User: What are the two sequences?

Advisor: The target is dihydroneopterin aldolase from Methanoculleus: MITDREKAAFEAGIKLGALYHQFVGTPISRETADSVETAIEQAVSLQPCVTDVRVRLNREMMVSNRFGYSELAGRMLDAEVTTRVGTAVCRARLHLQDDYPMMEIVETHETARDTDHR

The starting design is a 70-residue minibinder: SDDDEIRRRFARKLANLLFDLYDVYRRRGGEGSEEQRALFRALIDLFEKVAPDDPVFEAIAAFLRKAAGI

Co-folded model of the target and the binder:
């Protein structure tokens, strides 16, 4: 049987992959980076099972093109998604590791059941 | 031109993000807050900077400003 832990981990992985694919290429600058981080967090929070999203962009990697802005690159992303299925919680992270934007599970756990209201 | 095509590509990416945000406010509430208006203002200003001089993108920017109350 597929457990809620396995489902939460699967959802976390899918969300990080979707985040990467959807937002790489977005126009950014050091001035608008805070707004873009917030925008991505808000947009991803709409996805099923998502309970928390944190996105940070590495400003040191932002190099202006001839139009005066940068292109969001995968190596800039440090993103963390928390998913929940039933009482199972998974937190997964996308970050640069050994020059590769690595996606990994950071931790999993179970929350207390809502038994106080039975 | 090549510059216009590059600008179109960037503008489409940013427009998609803005439409996702519009959908967030519509579904979860919080429309009209000053924090959310400030976010839309910042991103629409960036969109207008990156977008080519094209009636389609001008219409998108006008729609998003109207939808955000700015």
């Amino acid at each position: 049987m597929i457990t809620d832990r396995e489902k939460a981990a699967f959802e976390a992985g899918i969300k990080l992959g979707a985040l990467y694919h959807q937002f790489v290429g977005t126009p950014i600058s050091r001035e608008t980076a805070d707004s873009v981080e917030t925008a991505i967090e808000q947009a991803v929070s709409l996805q099923p099972c998502v309970t928390d999203v944190r996105v940070r962009l590495n400003r040191e990697m932002m190099v202006s093109n001839r139009f005066g802005y940068s292109e969001l690159a995968g190596r800039m992303l440090d993103a963390e998604v928390t998913t929940r299925v039933g009482t199972a919680v998974c937190r997964a992270r996308l970050h640069l590791q050994d020059d590769y934007p690595m996606m990994e599970i950071v931790e999993t756990h179970e929350t207390a059941r809502d038994t106080d209201h039975r | 031109s090549d510059d216009d095509e590059i600008r179109r590509r960037f503008a489409r990416k940013l427009a998609n993000l803005l439409f996702d945000l519009y959908d967030v406010y519509r579904r979860r509430g919080g429309e009209g807050s000053e924090e959310q208006r400030a976010l839309f203002r910042a991103l629409i200003d960036l969109f207008e900077k990156v977008a080519p001089d094209d009636p389609v993108f001008e219409a998108i920017a006008a729609f998003l400003r109207k939808a955000a109350g700015i």

User: Where does the binder sit?

Advisor: Its first two helices cover a site that runs from the target's loop residues Arg66, Phe67 and Tyr69, across the strand residues Pro27 and Glu71, to a helical surface including Gln22, Ser35, Ala39 and Gln42. All structures and binding effects here are computed, and only experiments could confirm them.

User: What happens with arginine 7 to isoleucine and lysine 13 to methionine in the binder's first helix?

Advisor: Arg7 rests against the target's Phe67, while Lys13 hydrogen-bonds to the target backbone at Gln22 and Val24. This candidate is expected to be a weaker binder than the start, and it has no reliable pose. Methionine cannot donate those hydrogen bonds, but either mutation could be responsible.

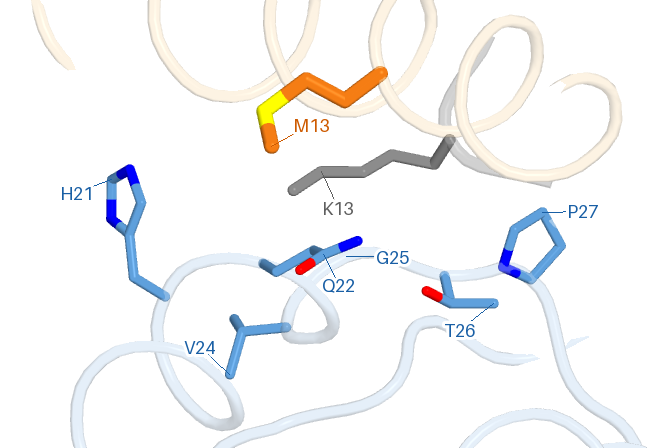
Lysine 13 to methionine, overlaid on the earlier pose near target Gln22 and Val24, with the old side chain gray, the new one orange and target residues blue. Throughout, dashed lines are the polar contacts of just the one model drawn; the description keeps to bonds found in a majority of the models.

User: What about lysine 13 to arginine with leucine 21 to phenylalanine?

Advisor: Lys13 makes those backbone bonds, and Leu21, further along the same helix, touches the target's Ala39 and Gln42. The prediction is a weaker binder, with its placement uncertain. Arginine keeps the positive charge, but both replacements are larger, so crowding is possible.

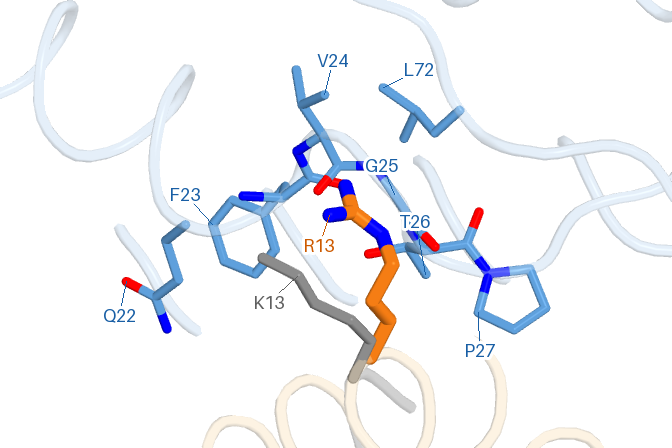
Lysine 13 to arginine, overlaid on the earlier pose beside target Gln22, Phe23 and Val24.

User: And phenylalanine 10 to lysine with leucine 17 to arginine?

Advisor: In the first helix, Phe10 lies against the target's Pro27, Tyr69 and Glu71, and Leu17 against its Phe23, Ala39 and Ile40. Weaker binding is expected here. No dependable pose emerges, plausibly because two long, charged side chains would have to sit on largely nonpolar surfaces.

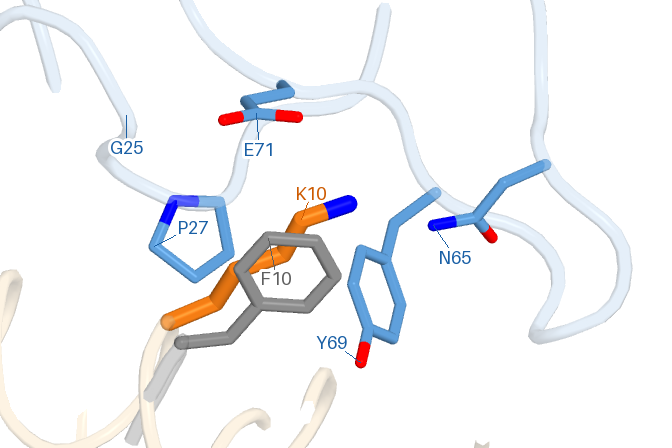
Phenylalanine 10 to lysine, overlaid on the earlier pose near target Pro27, Tyr69 and Glu71.

User: How do isoleucine 6 to phenylalanine and valine 50 to phenylalanine fare?

Advisor: Ile6 touches the target's Phe67, and Val50, in the second helix, meets its Pro27 and Tyr69. The pair is expected to make a weaker binder. The rings may be too bulky, though the docking is too uncertain to show a clash.

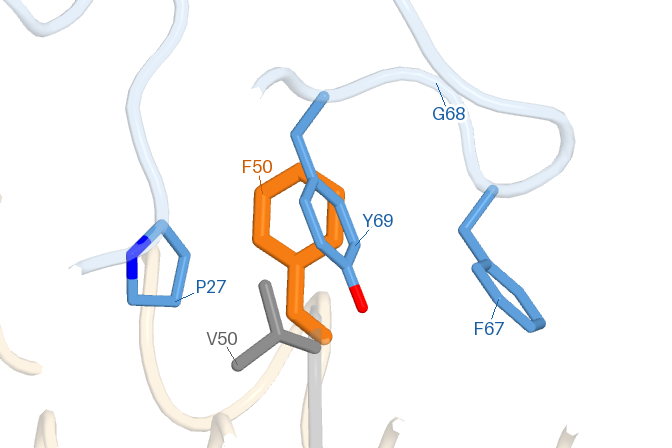
Valine 50 to phenylalanine, overlaid on the earlier pose by target Pro27 and Tyr69.

User: What of aspartate 3 to proline and leucine 14 to isoleucine?

Advisor: Asp3 forms a salt bridge with the target's Arg66 and touches its Phe67, while Leu14 covers its Pro27. A weaker binder is predicted, without a settled position on the target. Proline restricts the backbone and isoleucine branches close to it, so either might disturb the first helix.

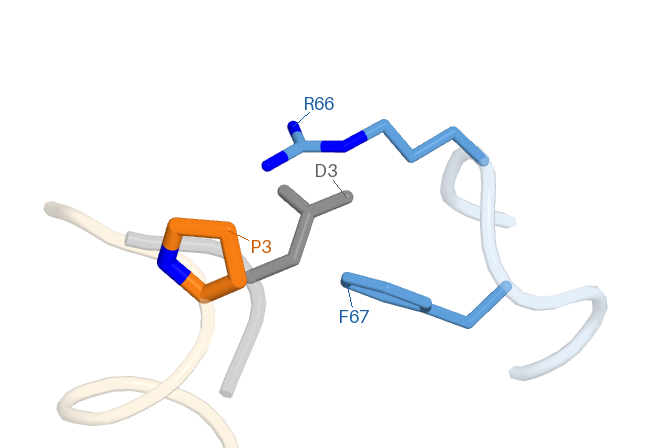
Aspartate 3 to proline, overlaid on the earlier pose next to target Arg66 and Phe67.

User: Suppose we change lysine 13 to phenylalanine and leucine 46 to histidine?

Advisor: Lys13 bonds to the target backbone, and Leu46, in the second helix, contacts the target's Pro27 and Thr32. This combination is expected to bind more weakly, and its pose is unresolved. A bulky ring at 13 or a polar one at 46 may fit poorly.

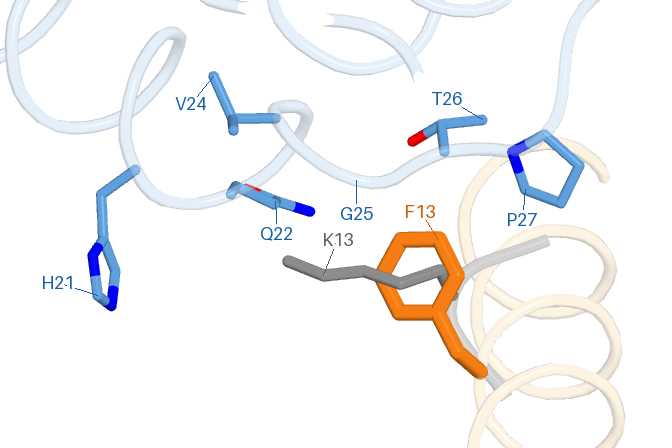
Lysine 13 to phenylalanine, overlaid on the earlier pose near target Gln22, Val24 and Pro27.

User: What do arginine 28 to aspartate and leucine 39 to methionine do?

Advisor: Arg28, in the first helix, hydrogen-bonds to the side chain and backbone of the target's Ser45. Leu39, in the second, leans on the target's Ser35 and Thr38. The candidate comes out as a weaker binder in the predictions. Aspartate may be too short to reach that serine, but no trustworthy pose is available to check.

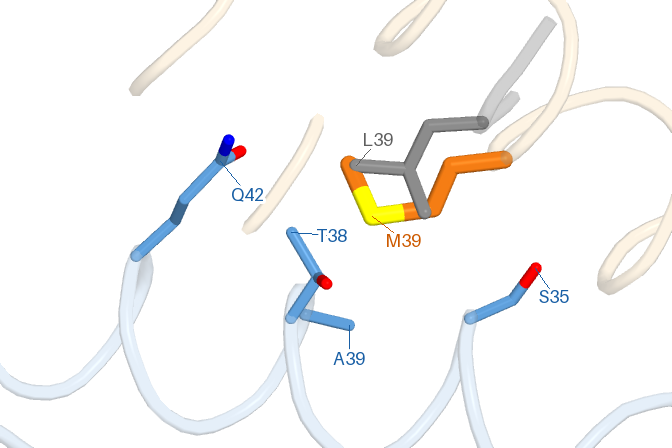
Leucine 39 to methionine, with target Ser35, Thr38, Ala39 and Gln42.

User: How about isoleucine 6 to methionine with leucine 21 to lysine?

Advisor: Ile6 sits against the target's Phe67, and Leu21 against its Ala39 and Gln42. Expected binding is weaker, and the binder has no clear placement. Leucine may suit position 21 in both size and nonpolar character, although neither replacement seen there appears alone.

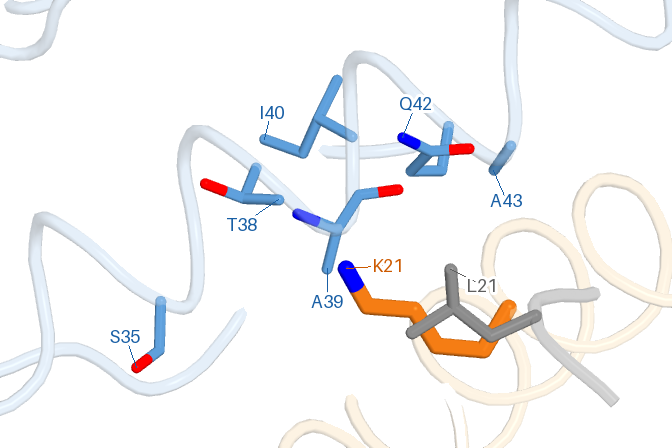
Leucine 21 to lysine, overlaid on the earlier pose facing target Ala39 and Gln42.

User: And arginine 28 to glutamine with valine 50 to lysine?

Advisor: Arg28 bonds to the target's Ser45, while Val50 touches its Pro27 and Tyr69. These mutations are expected to yield a weaker binder. The pose is doubtful, but a long, charged lysine would plausibly be awkward where a compact valine meets two rings.

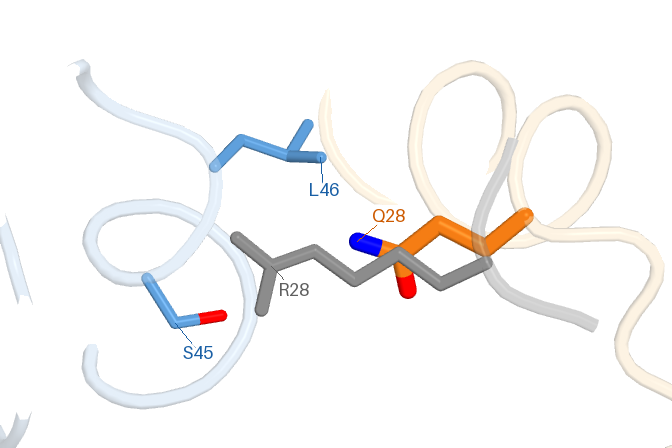
Arginine 28 to glutamine, overlaid on the earlier pose by target Ser45 and Leu46.

User: What happens with arginine 7 to aspartate and valine 50 to tyrosine?

Advisor: Arg7 lies along the target's Phe67, and Val50 against its Pro27 and Tyr69. The computed result is a weaker binder with no convincing pose, so the start remains the best design so far. All three replacements at 50 are larger than valine, suggesting limited room, though each has a partner mutation.

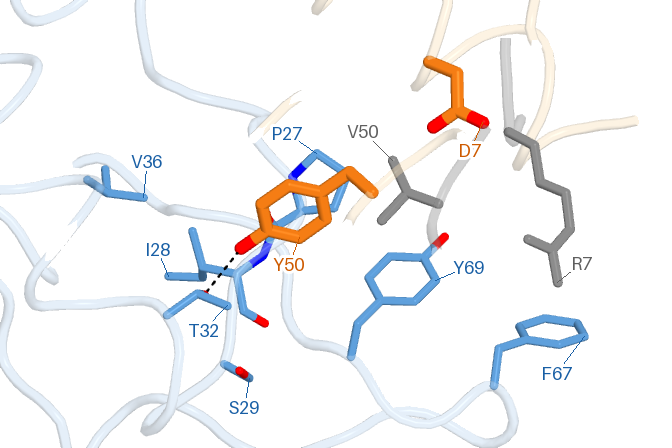
Valine 50 to tyrosine and arginine 7 to aspartate, with target Pro27, Phe67 and Tyr69.

User: What about aspartate 3 to valine and phenylalanine 10 to histidine?

Advisor: Asp3 pairs with the target's Arg66 and touches its Phe67, while Phe10 contacts its Pro27, Tyr69 and Glu71. This candidate is expected to be a far stronger binder, and it becomes the best design so far.

Val3 gives up the salt bridge but still touches the target's Phe67. His10 keeps the old ring's contacts and adds hydrogen bonds to the target's Tyr69 and Glu71. Elsewhere, the binder's Arg28 loses a hydrogen bond to target Ser45. A small ring that both packs and bonds probably suits this partly polar spot, though valine may share the credit.

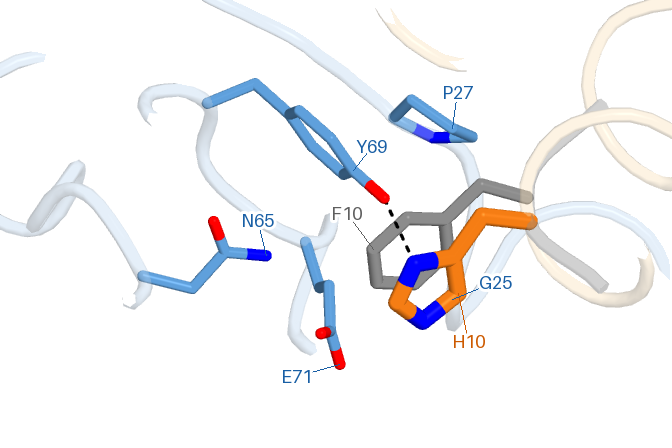
Phenylalanine 10 to histidine, among target Pro27, Tyr69 and Glu71.

User: From that design, what do lysine 13 to alanine and alanine 42 to isoleucine do?

Advisor: Lys13 now hydrogen-bonds to the target backbone at His21, Gln22 and Val24. Ala42, in the second helix, only grazes the target's Thr32 and Ser35. Predicted binding is about the same, so neither mutation is kept. Ala13 just brushes the target's Gly25, Thr26 and Pro27, while Ile42 rests on its Thr32 and Ser35. The added packing may offset the lost bonds, or those bonds may matter little.

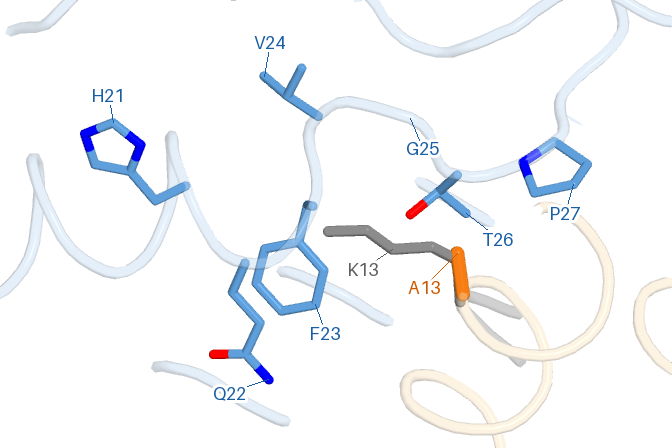
Lysine 13 to alanine, beside the target stretch from His21 to Pro27.

User: And histidine 10 to tryptophan with asparagine 16 to glutamine?

Advisor: His10 touches the target's Pro27 and bonds to its Tyr69 and Glu71. Asn16, also in the first helix, has no lasting target contact. A far weaker binder is expected, with no reliable pose. The larger ring is the likelier cause, since it replaces a residue in the interface.

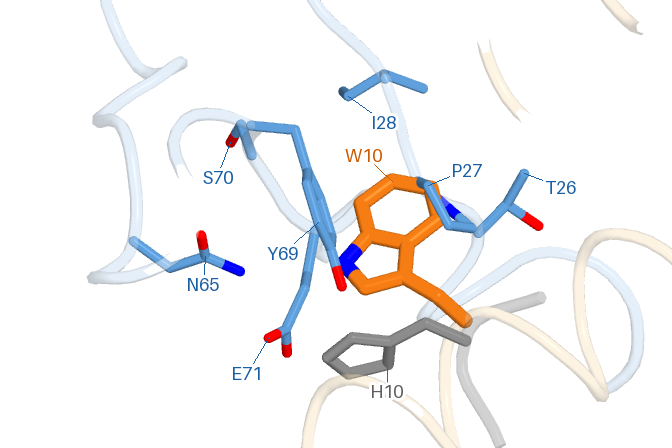
Histidine 10 to tryptophan, overlaid on the earlier pose near target Pro27, Tyr69 and Glu71.

User: How does asparagine 16 to glutamine fare with leucine 46 to methionine?

Advisor: Asn16 makes no steady contact, while Leu46 touches the target's Pro27, Ile28 and Thr32. The pair is expected to give a stronger binder, and both mutations carry forward into the new best design so far.

Met46 keeps those contacts and also reaches the target's Tyr69, while Gln16 still has no steady partner. The binder's Gln36 gains a hydrogen bond to target Gln42, and its Arg28 loses contacts with target Ser45 and Leu46. Methionine's flexible, nonpolar chain may fill the space better, but its effect is not isolated.

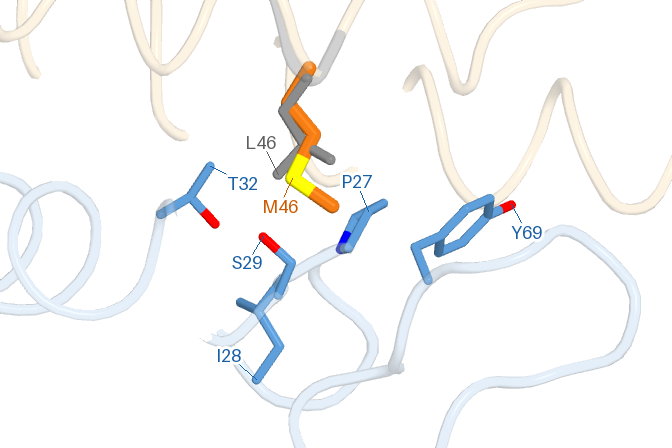
Leucine 46 to methionine, with target Pro27, Ile28, Thr32 and Tyr69.

User: What about histidine 10 to tryptophan with alanine 42 to lysine?

Advisor: His10 bonds to the target's Tyr69 and Glu71 and touches its Pro27 and Phe67, while Ala42 skims its Thr32 and Ser35. Against the best design so far, this is expected to be a much weaker binder.

Trp10 still bonds to the target's Glu71 and now meets its Asn65, but loses Tyr69 entirely. Lys42 touches the target's Ser35. The binder's Arg9 gains a salt bridge to target Glu71, while its Arg7 leaves target Phe67. Both tryptophan candidates are predicted to suffer badly, suggesting that the ring is too large.

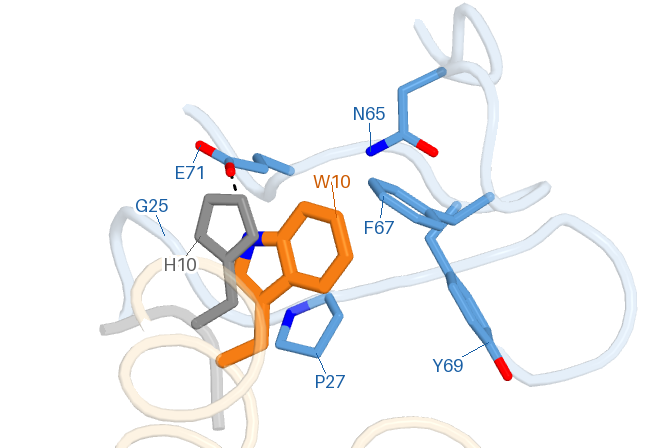
Histidine 10 to tryptophan, among target Asn65, Phe67, Tyr69 and Glu71.

User: And alanine 42 to lysine with alanine 62 to arginine?

Advisor: Ala42 lightly touches the target's Thr32 and Ser35, and Ala62, in the third helix, has no steady target contact. Expected binding is essentially unchanged, and neither mutation is kept. Lys42 settles against those two residues and hydrogen-bonds to the backbone of target Glu31, while Arg62 finds no lasting partner. Lysine thus seems tolerated at 42, which points to tryptophan as the previous candidate's problem.

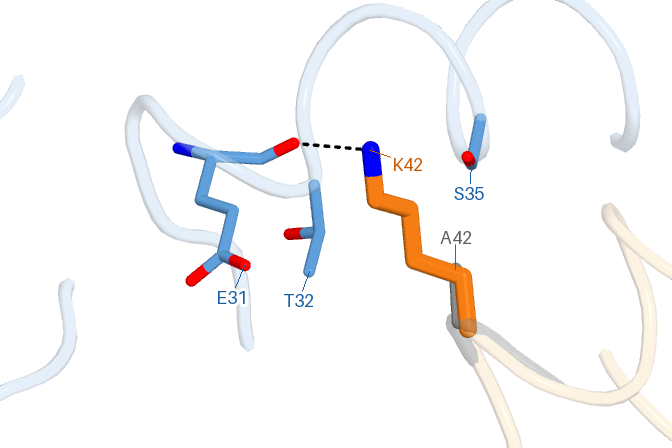
Alanine 42 to lysine, with target Glu31, Thr32 and Ser35.

User: Which design is best overall?

Advisor: The one combining aspartate 3 to valine, phenylalanine 10 to histidine, asparagine 16 to glutamine and leucine 46 to methionine. It is expected to be a far stronger binder than the start, and its interface is modelled with confidence.

Its sequence is: SDVDEIRRRHARKLAQLLFDLYDVYRRRGGEGSEEQRALFRALIDMFEKVAPDDPVFEAIAAFLRKAAGI

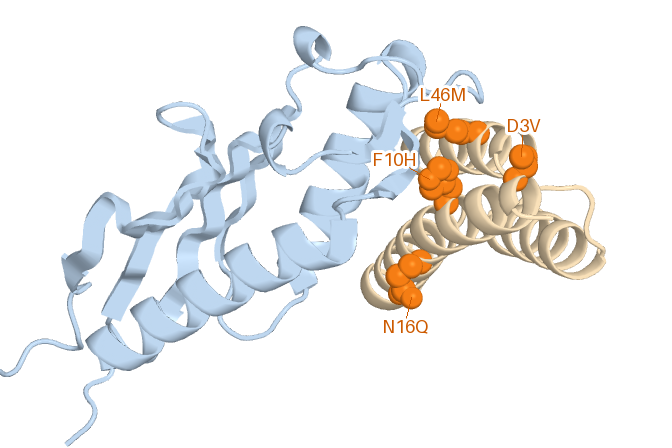
The whole final complex, with the target pale blue, the binder pale orange and side chains that differ from the start as orange spheres.

User: What does this target want from a binder?

Advisor: The predictions favor close packing around the target's Pro27 and Tyr69. That means a small hydrogen-bonding ring, histidine, at binder position 10, flexible methionine at 46, compact valine at 50 and leucine at 14. Binder Val3, Ile6 and Arg7 cover the target's Phe67, while Leu17, Leu21, Val24, Leu39 and Leu43 line its helical surface. Binder Lys13, Asp20 and Gln36 supply hydrogen bonds, though the lysine may be replaceable.

The starting salt bridge to target Arg66 appears dispensable, and extra contacts from binder position 42 bring no evident gain. The predictions argue most clearly against tryptophan at binder position 10. More tentatively, since every mutation comes paired, they disfavor larger side chains at 50 and charges in place of the leucines at 17 and 21.